# An antibody Fv against a Hyphomicrobiales (p)ppGpp synthase/HD superfamily hydrolase

The target is a (p)ppGpp synthase/HD superfamily hydrolase from Hyphomicrobiales, possibly a single domain of the full protein.

Target sequence: MTYEAQLKKAIDIATKAHEGQSSKTGGPFIDHVRRVAEHVTGEDETLVAWLHDVVEKGPGWTFERLREEGFSQRVIDAVDAMSKRDGEDYFDFVRRSIESPLARPVKRADLTDNLAQMRQMGGDGGKFAEGLRILGETYPA

Starting Fv: VH: EVQLQQSGAELVRPGALVKLSCKASGFTFSEYHIHWVKQRPEQGLEWIGWISPFEGTFIYDPRFRGKASITADTSSNTAYLQLSSLTSEDAAVYYCATNKGKRGFILNYWGQGTTLTVSA VL: DIQMTQSPSSLFASLGGKVTITCKASQDINKFLAWFQHKPGKGPRLLIHYSSKLQPGIPSRFSGSGSGRDYSFSISNLEPEDIATYYCLQTNSRPTFGGGTKLEIK

The two are predicted to dock like this:
């Protein structure tokens, strides 16, 4: 399957999986996903960005189902790294995500978008800024 | 099986401070947003704000900034609404609600409400 | 912020009848519109989300529709337990409720 075919499939899956879902600040959750995808530059990074919340937030989606759709194990493992586990500490989750080289730029874009959206709405960004600081200290530019 | 259990009715004096509680059972607050809603008979329902305990994020409606403080204690699975400088305008029923199920901003579970009376 | 205009503010209807309640948003809310039933002494009950998606356990005589700025909610085959106040809620931005509709059955 070509990258273009994979990208179209990832977008279609994410759009359907997030239909009717609001973001933390209101509005379509898919807009968050699109902004994250727009802020990464690699082909696999873009696929991971589109899929990064599909298993966590999409009804009926599993990592096995993503494999059945034809996504590589490399992409699925990065989506898994982006997916919260039950009872996981927030900063342990951040550290697990950024350990994955493929998920790391996606996690950076995700944290950046979440923080920006909270600030735009006059809310408190909580742990997002510290997550970005951890990422920058662990993997300096 | 999913329940939000709110604290009992409060009778307080003007100018006082009160802290209302909302305890979850059947799920953990660390995975969901907790919302607070004010109800006065003539005014209907007003959204106060929400907290995401996992990310530590929160937002208030501008009308409640300086009036309301929303917090959560994930170890006790309890959210709190603190109201300060109470006046007769604060006398209301207060509800907590959550978007359990990871489906965005859906308020599908509600507490039973807590009645706040500001002295007669 | 987004204002919700809910109409009518009160309704009288007969058992077995049908009622329709509307909410108009001040701007496009992309179907992020929910309907709640509220009875005294209880917390609100979510009936419908995303304009038309019926919650599990809610009878099919409740229905919703709409897009853009204009949304409708209907109850058919009215029963005594439907006596309540009904609210819409938009979640396309910071949540705002409609003013409510008090339903009485004669």
């Amino acid at each position: 399957m070509t990258y273009e075919a994979q990208l179209k499939k990832a977008i279609d899956i994410a759009t359907k999986a997030h239909e009717g879902q609001s973001s933390k600040t209101g509005g379509p959750f898919i807009d968050h996903v699109r902004r994250v995808a727009e802020h990464v530059t690699g082909e696999d990074e873009t696929l991971v960005a589109w899929l990064h919340d599909v298993v966590e937030k999409g009804p009926g989606w599993t990592f096995e189902r993503l494999r059945e759709e034809g996504f590589s194990q490399r992409v699925i493992d990065a989506v898994d790294a982006m997916s919260k586990r039950d009872g996981e500490d927030y900063f342990d989750f951040v550290r697990r995500s950024i350990e994955s080289p493929l998920a790391r730029p996606v996690k950076r874009a995700d944290l950046t978008d979440n923080l920006a959206q909270m600030r735009q709405m006059g809310g408190d960004g909580g742990k997002f800024a510290e997550g970005l600081r951890i990422l920058g200290e662990t993997y300096p530019a | 099986e999913v329940q939000l259990q709110q604290s009992g009715a409060e009778l307080v004096r003007p100018g006082a401070l009160v802290k209302l509680s909302c305890k979850a059972s059947g799920f953990t607050f660390s995975e969901y947003h907790i919302h607070w809603v004010k109800q006065r008979p003539e005014q209907g329902l007003e959204w106060i704000g929400w907290i995401s305990p996992f990310e530590g994020t929160f937002i208030y409606d501008p009308r409640f900034r300086g009036k309301a403080s929303i917090t959560a204690d994930t170890s006790s699975n309890t959210a709190y609404l603190q109201l300060s400088s109470l006046t007769s305008e604060d006398a209301a029923v207060y509800y907590c609600a959550t978007n359990k199920g990871k489906r965005g901003f859906i308020l599908n579970y509600w507490g039973q409400g807590t009645t706040l009376t500001v002295s007669a | 912020d987004i204002q919700m205009t809910q109409s009518p503010s009160s309704l009288f209807a007969s058992l077995g009848g049908k009622v329709t309640i509307t909410c108009k948003a001040s701007q496009d809310i992309n179907k992020f519109l929910a309907w709640f039933q509220h009875k005294p002494g209880k917390g609100p009950r979510l009936l419908i989300h995303y304009s038309s998606k019926l919650q599990p356990g809610i009878p099919s005589r409740f229905s919703g529709s709409g897009s853009g700025r204009d949304y409708s909610f209907s109850i058919s085959n009215l029963e005594p337990e439907d006596i309540a106040t009904y609210y819409c809620l938009q979640t396309n931005s910071r949540p705002t409720f409609g003013g409510g509709t008090k339903l009485e059955i004669k």

The site consists mostly of loops, around Glu19–Pro28, Glu56–Lys57, Lys84–Asp89 and Gly122–Gly126. Helices contribute Tyr90, Phe93, Met118, Met121, Lys127 and Phe128. Antibody residues are marked VH or VL and numbered sequentially along each chain; unmarked residues belong to the target. All structures and binding effects here are computed predictions, not measurements, and may be mistaken.

## 1. VH 54 and VL 32

Replacing VH Phe54 with Tyr and VL Phe32 with Met is predicted to strengthen binding. In CDR-H2, the tyrosine still lies against Lys84 and Tyr90, trades Phe93 for Glu88 and Asp89, and hydrogen-bonds to the Glu88 backbone. In CDR-L1, methionine keeps Ser22, Gly27 and Pro28 but releases Gly20 and Gln21, while VL Lys53 gains a salt bridge to Glu19. Either replacement could be responsible, and both enter the working design.

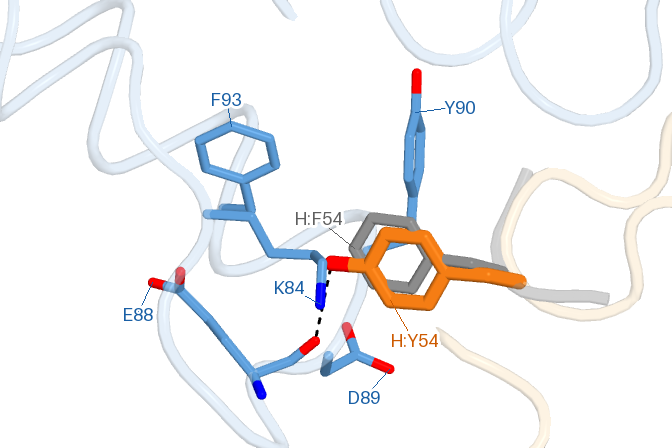
VH Phe54 to Tyr near Lys84, Glu88, Asp89 and Tyr90, with the old side chain gray, the new one orange and target residues blue. Each close-up shows one of several predicted models, with close polar atoms joined by dashes; only those that persist from model to model count as bonds in the text.

## 2. VH 57 and VH 58

With VH Thr57 to Phe and VH Phe58 to Trp, the candidate scores below the working design. VH Phe57 reaches Lys24 and keeps Met118, but gives up the threonine's contacts with Gly125 and Phe128. VH Trp58 lacks the former backbone hydrogen bond to Asp124, and VH Trp50 loses its bond to the Lys24 backbone. The added bulk probably unseats CDR-H2, and neither replacement is kept.

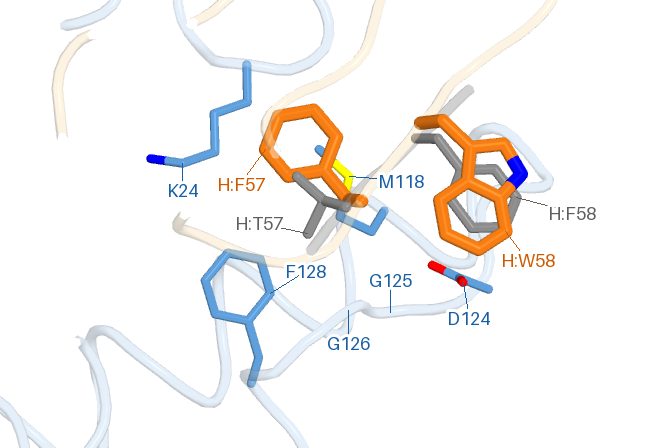
VH Thr57 to Phe and VH Phe58 to Trp beside Lys24, Met118, Asp124 and Phe128.

## 3. VH 33 and VH 59

VH His33 to Tyr, together with VH Ile59 to Leu, is predicted to bind more tightly. The ring at VH 33 rests on Lys24 as before, while leucine shifts the contact at VH 59 from Met118 and Gly123 to Met121, a suitable nonpolar partner. VH Glu31 gains a salt bridge to Lys84, and VL Arg94 a hydrogen bond to the Met121 backbone. The benefit may therefore be partly indirect. Both replacements carry forward.

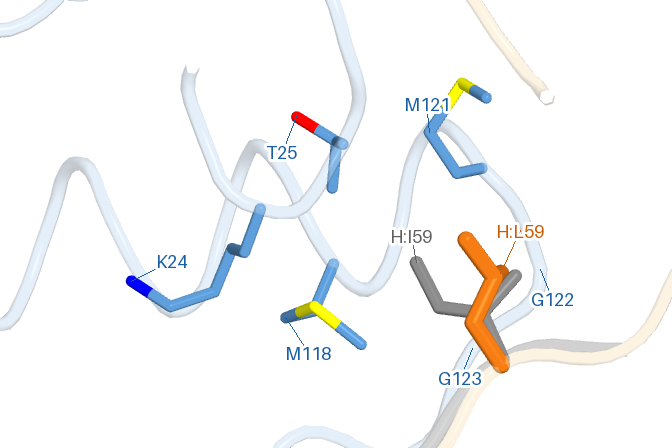
VH Ile59 to Leu near Met118, Met121 and Gly123.

## 4. VH 103 and VL 92

Changing VH Arg103 to Leu and VL Asn92 to Gln leaves predicted binding about the same. The arginine in CDR-H3 only grazes Ser22; leucine meets Gln21 and makes a backbone hydrogen bond with Ser22, to no evident advantage. VL 92 binds Gly27 backbone to backbone, which either side chain allows. The working design stays.

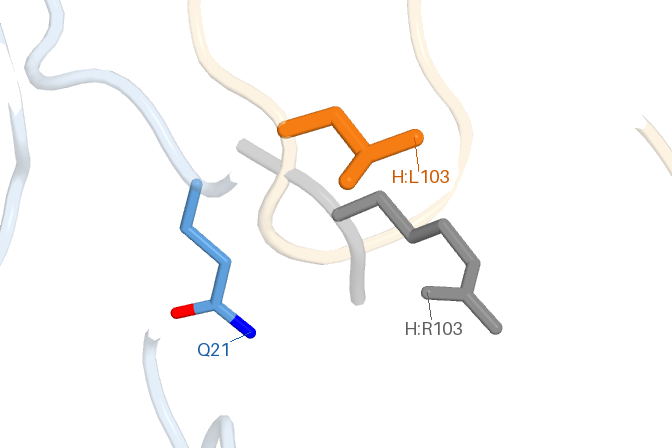
VH Arg103 to Leu beside Gln21.

## 5. VL 92 and VL 94

The candidate with VL Asn92 to Arg and VL Arg94 to Asn scores far below the working design. In CDR-L3, VL Arg92 preserves the Gly27 bond and adds contact with Pro28. VL Asn94, however, loses both the packing and the hydrogen bond at Met121. The shorter side chain probably cannot reach, and the pair is dropped.

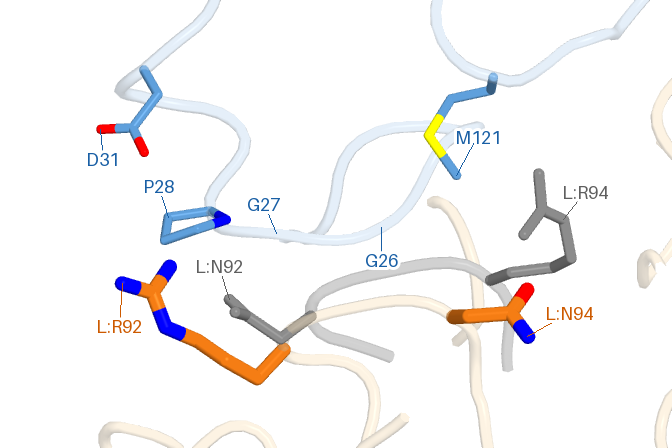
VL Asn92 to Arg and VL Arg94 to Asn with Gly27, Pro28 and Met121.

## 6. VH 58, VH 103 and VL 94

Together, VH Phe58 to Lys, VH Arg103 to Trp and VL Arg94 to Tyr are predicted to strengthen binding. Tyrosine, also long and able to donate a hydrogen bond, reproduces the arginine's hold on Met121. VH Lys58 gives up the backbone bond and packing at Asp124, and VH Trp103 merely brushes Gln21. The contacts do not explain the gain, but all three join the working design.

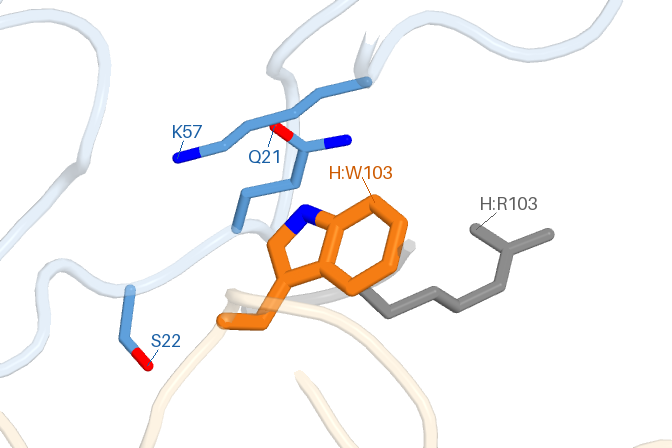
VH Arg103 to Trp near Gln21, Ser22 and Lys57, with the old binder overlaid on the new pose.

## 7. VH 55 and VL 50

VH Glu55 to Trp with VL Tyr50 to Thr is predicted to bind much more weakly. Tryptophan cannot replace the glutamate's salt bridge to Lys24. It also loses the Lys127 backbone bond and the Phe128 contact, settling against Phe91, Lys127 and Glu130, while neighboring VH Tyr54 lets go of Lys84, Glu88 and Tyr90. In CDR-L2, threonine bonds to the Gly20 backbone but leaves Glu19. The disruption in CDR-H2 is the likelier cause, and both are discarded.

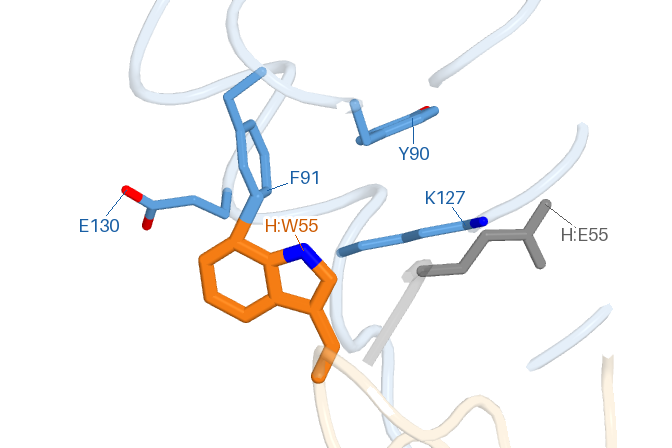
VH Glu55 to Trp among Tyr90, Phe91, Lys127 and Glu130, with the old binder overlaid on the new pose.

## 8. VH 104 and VL 94

VH Gly104 to Ala and VL Tyr94 to Arg make no clear difference to predicted binding. Alanine adds contact with Lys24 where glycine has none that persists. Arginine holds Met121 as tyrosine does, suggesting that either serves. Neither replacement is adopted.

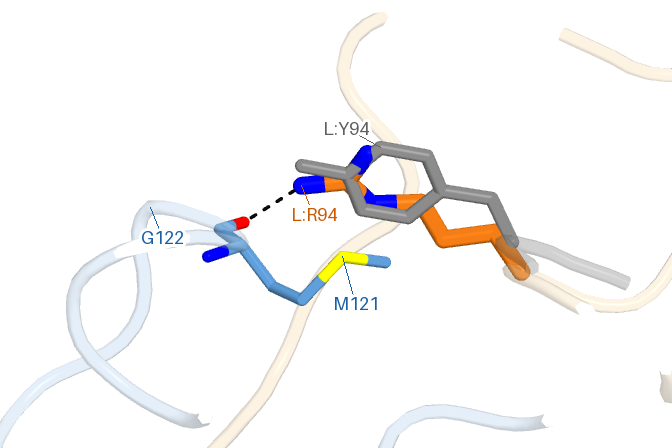
VL Tyr94 to Arg beside Met121 and Gly122.

## 9. VH 105, VL 50 and VL 94

Combining VH Phe105 to His, VL Tyr50 to Arg and VL Tyr94 to Phe is predicted to weaken binding. The phenylalanine at VH 105 covers Ser22, Ser23 and Lys24, whereas the smaller, more polar histidine makes no lasting contact. VL Arg50 keeps Gly20 but not Glu19. VL Phe94 still touches Met121 but has no hydroxyl to bond with its backbone. Any of these losses could matter, and the candidate is set aside.

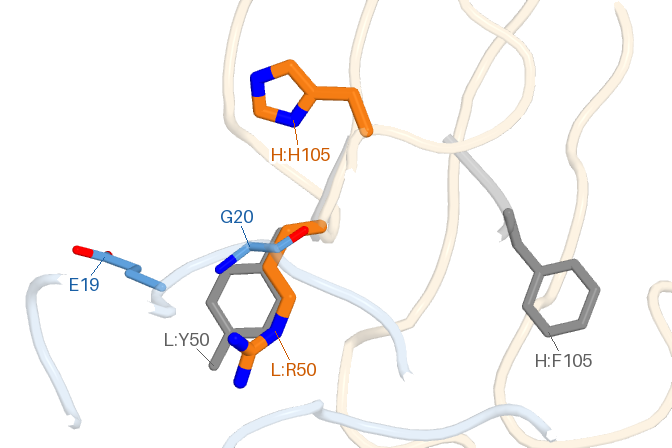
VH Phe105 to His and VL Tyr50 to Arg, with Glu19 and Gly20 drawn and the old binder overlaid on the new pose.

## 10. VH 59 and VH 105

VH Leu59 to Tyr plus VH Phe105 to Trp scores far below the working design. Tyrosine extends the Met121 contact to Gly122 and Gly123. Tryptophan hydrogen-bonds to the Ser23 backbone but loses the packing along Ser22–Lys24, and CDR-L1 loses contacts at Gly27 and Pro28. The larger rings may shift the Fv off this loop, so the working design stands.

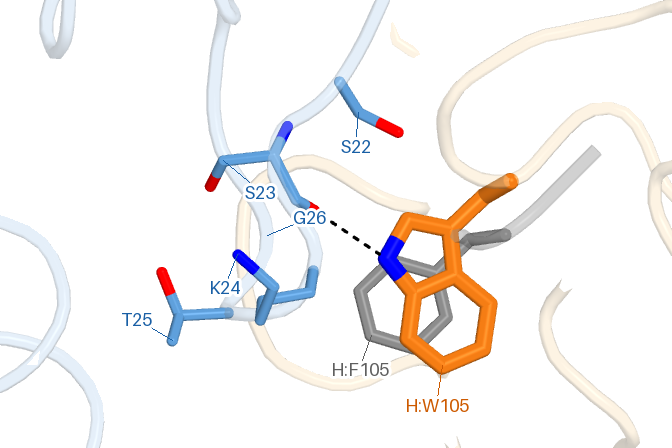
VH Phe105 to Trp along Ser22, Ser23, Lys24 and Thr25.

## 11. VH 33, VH 58 and VL 94

A candidate carrying VH Tyr33 to Gln, VH Lys58 to Tyr and VL Tyr94 to Gly is predicted to bind more weakly. VH Tyr58 packs against Asp124 and hydrogen-bonds to it. Glutamine, though, hardly touches Lys24, and glycine gives up the hold on Met121. Losing these rings apparently outweighs the gain at Asp124, and nothing is retained.

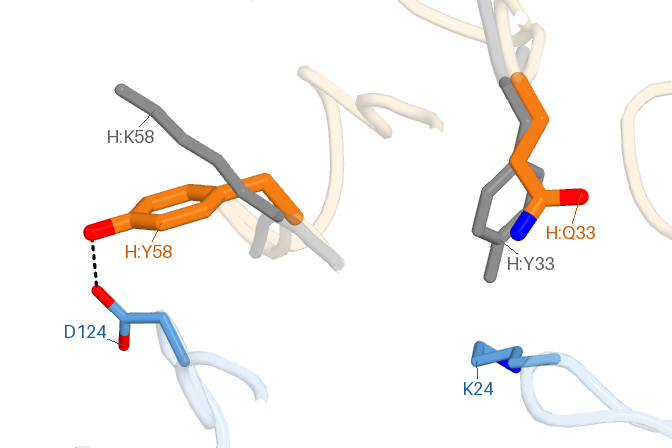
VH Lys58 to Tyr and VH Tyr33 to Gln with Asp124 and Lys24.

## 12. VH 103 and VL 91

With VH Trp103 to Arg and VL Thr91 to Ser, the candidate scores level with the working design, which stays in place. Arginine leaves the glancing Gln21 contact and packs against Lys57, though close to the like charges of Lys24 and Lys57. Serine preserves the backbone bond to Gly27. Both positions appear tolerant.

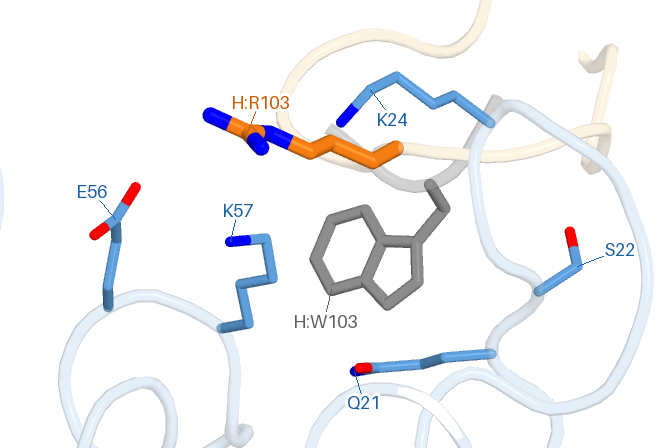
VH Trp103 to Arg near Gln21, Lys24, Glu56 and Lys57.

## 13. VH 33 and VH 54

Predicted binding is essentially unchanged by VH Tyr33 to Phe and VH Tyr54 to Phe. VH Phe33 still rests on Lys24. VH Phe54 keeps Lys84 and Tyr90, exchanging Asp89 and the Glu88 hydrogen bond for Phe93. The rings thus seem to matter more than the hydroxyls, which cautions against crediting the first candidate's gain to the Glu88 bond. The tyrosines remain.

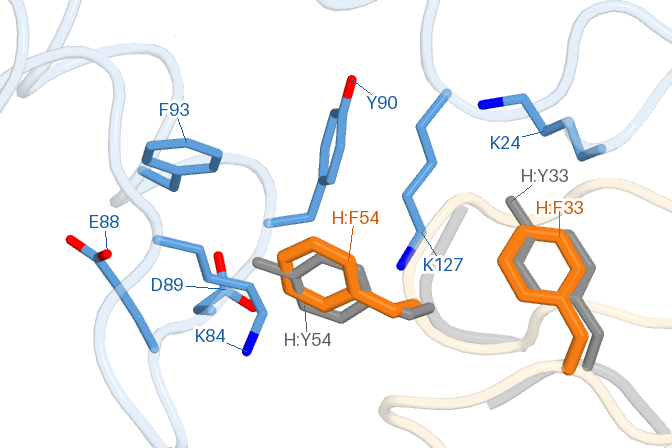
VH Tyr54 to Phe and VH Tyr33 to Phe with Lys24, Lys84, Glu88, Tyr90 and Phe93.

## 14. VH 53, VH 54 and VL 32

VH Pro53 to Lys, VH Tyr54 to Ser and VL Met32 to Thr are predicted to weaken binding sharply. Serine keeps the backbone bond to Lys127 but loses the ring's contacts with Lys84 and Glu88–Tyr90. VH Lys53 adds a backbone bond to Lys127, which proline only skims, and VL Thr32 loses Ser22. The missing ring is a plausible cause, though it is not tested alone. None is kept.

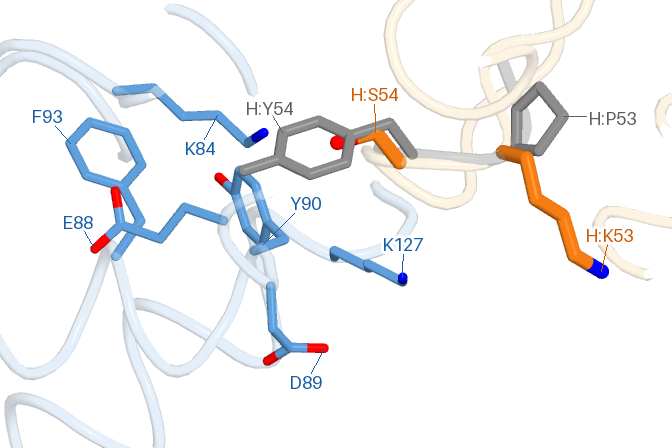
VH Tyr54 to Ser and VH Pro53 to Lys near Lys84, Asp89, Tyr90 and Lys127.

## 15. VH 53, VH 54 and VL 94

The combination of VH Pro53 to Thr, VH Tyr54 to Ser and VL Tyr94 to Gly scores far below the working design. Serine again vacates the Lys84–Tyr90 patch, glycine all but leaves Met121, and threonine has no stable contact. VH Glu55 also loses its Lys24 salt bridge and Lys127 backbone bond, suggesting that CDR-H2 shifts. The candidate is dropped.

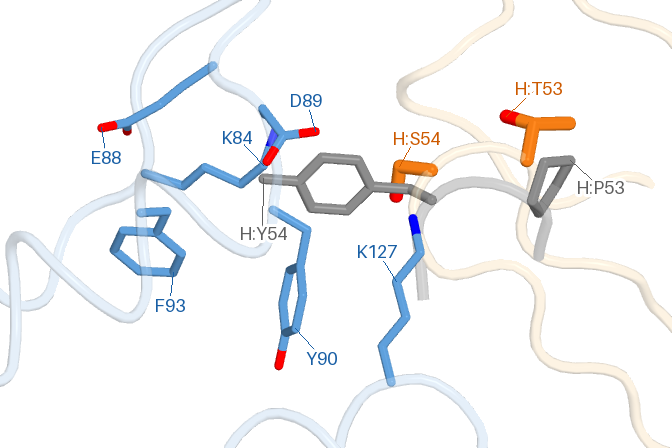
VH Tyr54 to Ser and VH Pro53 to Thr near Lys84, Glu88, Tyr90 and Lys127.

## 16. VH 53 and VL 94

Pairing VH Pro53 to Thr with VL Tyr94 to Asp is predicted to bind far more weakly. Aspartate is short and cannot donate a hydrogen bond to a backbone carbonyl, and it scarcely reaches Met121. Threonine loses only a faint Lys127 contact, but VH Tyr54 slips off Asp89, so proline may help shape the loop. The working design is unchanged.

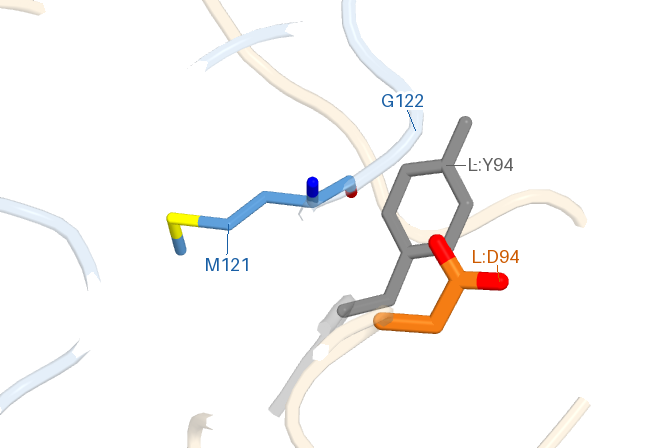
VL Tyr94 to Asp beside Met121 and Gly122, with the old binder overlaid on the new pose.

## 17. VH 31 and VH 59

VH Glu31 to Asp with VH Leu59 to Lys scores far below the working design. Its pose is too uncertain for the new contacts to be read. Aspartate may be too short for the glutamate's bonds to Lys84 and the Gly87 backbone, and lysine may be a poor substitute for leucine against nonpolar Met121. Neither is carried forward.

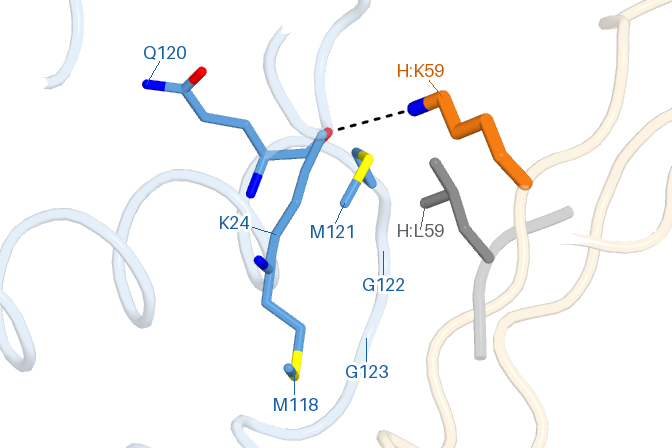
VH Leu59 to Lys near Met118, Met121 and Gly123.

## The resulting design

Candidate 6 is the best overall. It scores far above the starting Fv and has a confidently predicted interface. It carries VH Tyr33, Tyr54, Lys58, Leu59 and Trp103, with VL Met32 and Tyr94.

Final Fv: VH: EVQLQQSGAELVRPGALVKLSCKASGFTFSEYYIHWVKQRPEQGLEWIGWISPYEGTKLYDPRFRGKASITADTSSNTAYLQLSSLTSEDAAVYYCATNKGKWGFILNYWGQGTTLTVSA VL: DIQMTQSPSSLFASLGGKVTITCKASQDINKMLAWFQHKPGKGPRLLIHYSSKLQPGIPSRFSGSGSGRDYSFSISNLEPEDIATYYCLQTNSYPTFGGGTKLEIK

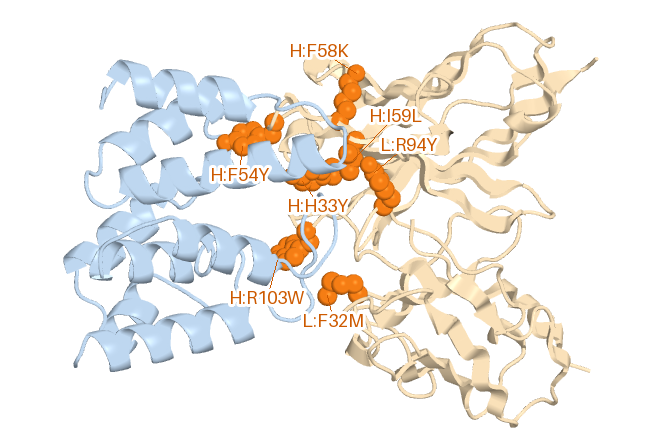
The whole final complex, with the target pale blue, the Fv pale orange and side chains that differ from the start as orange spheres.

## What the target wants from a binder

The predictions favor surrounding Lys24 with aromatic rings and an opposite charge: Tyr or Phe at VH 33, VH Trp50, VH Phe105 and the salt bridge from VH Glu55. They also favor Tyr or Phe at VH 54 against Lys84 and Tyr90, with VH Pro53 and compact VH Thr57 retained. At the edges, VH Glu31 pairs with Lys84 and VL Lys53 with Glu19.

At Met121, the preferred arrangement is Leu at VH 59 and a long hydrogen-bond donor, Tyr or Arg, at VL 94. VL Met32 covers Gly27 and Pro28, while VL 91 and VL 92 bind Gly27 through their backbones and accept conservative replacements. VH 103 appears permissive.

The predictions argue against short side chains at VH 54 or VL 94, bulky ones at VH 55 or VH 57, and His or Trp at VH 105. Extra bonds to Asp124 do not appear to offset losses elsewhere. Because every candidate combines replacements, these preferences are inferred from patterns rather than established one position at a time.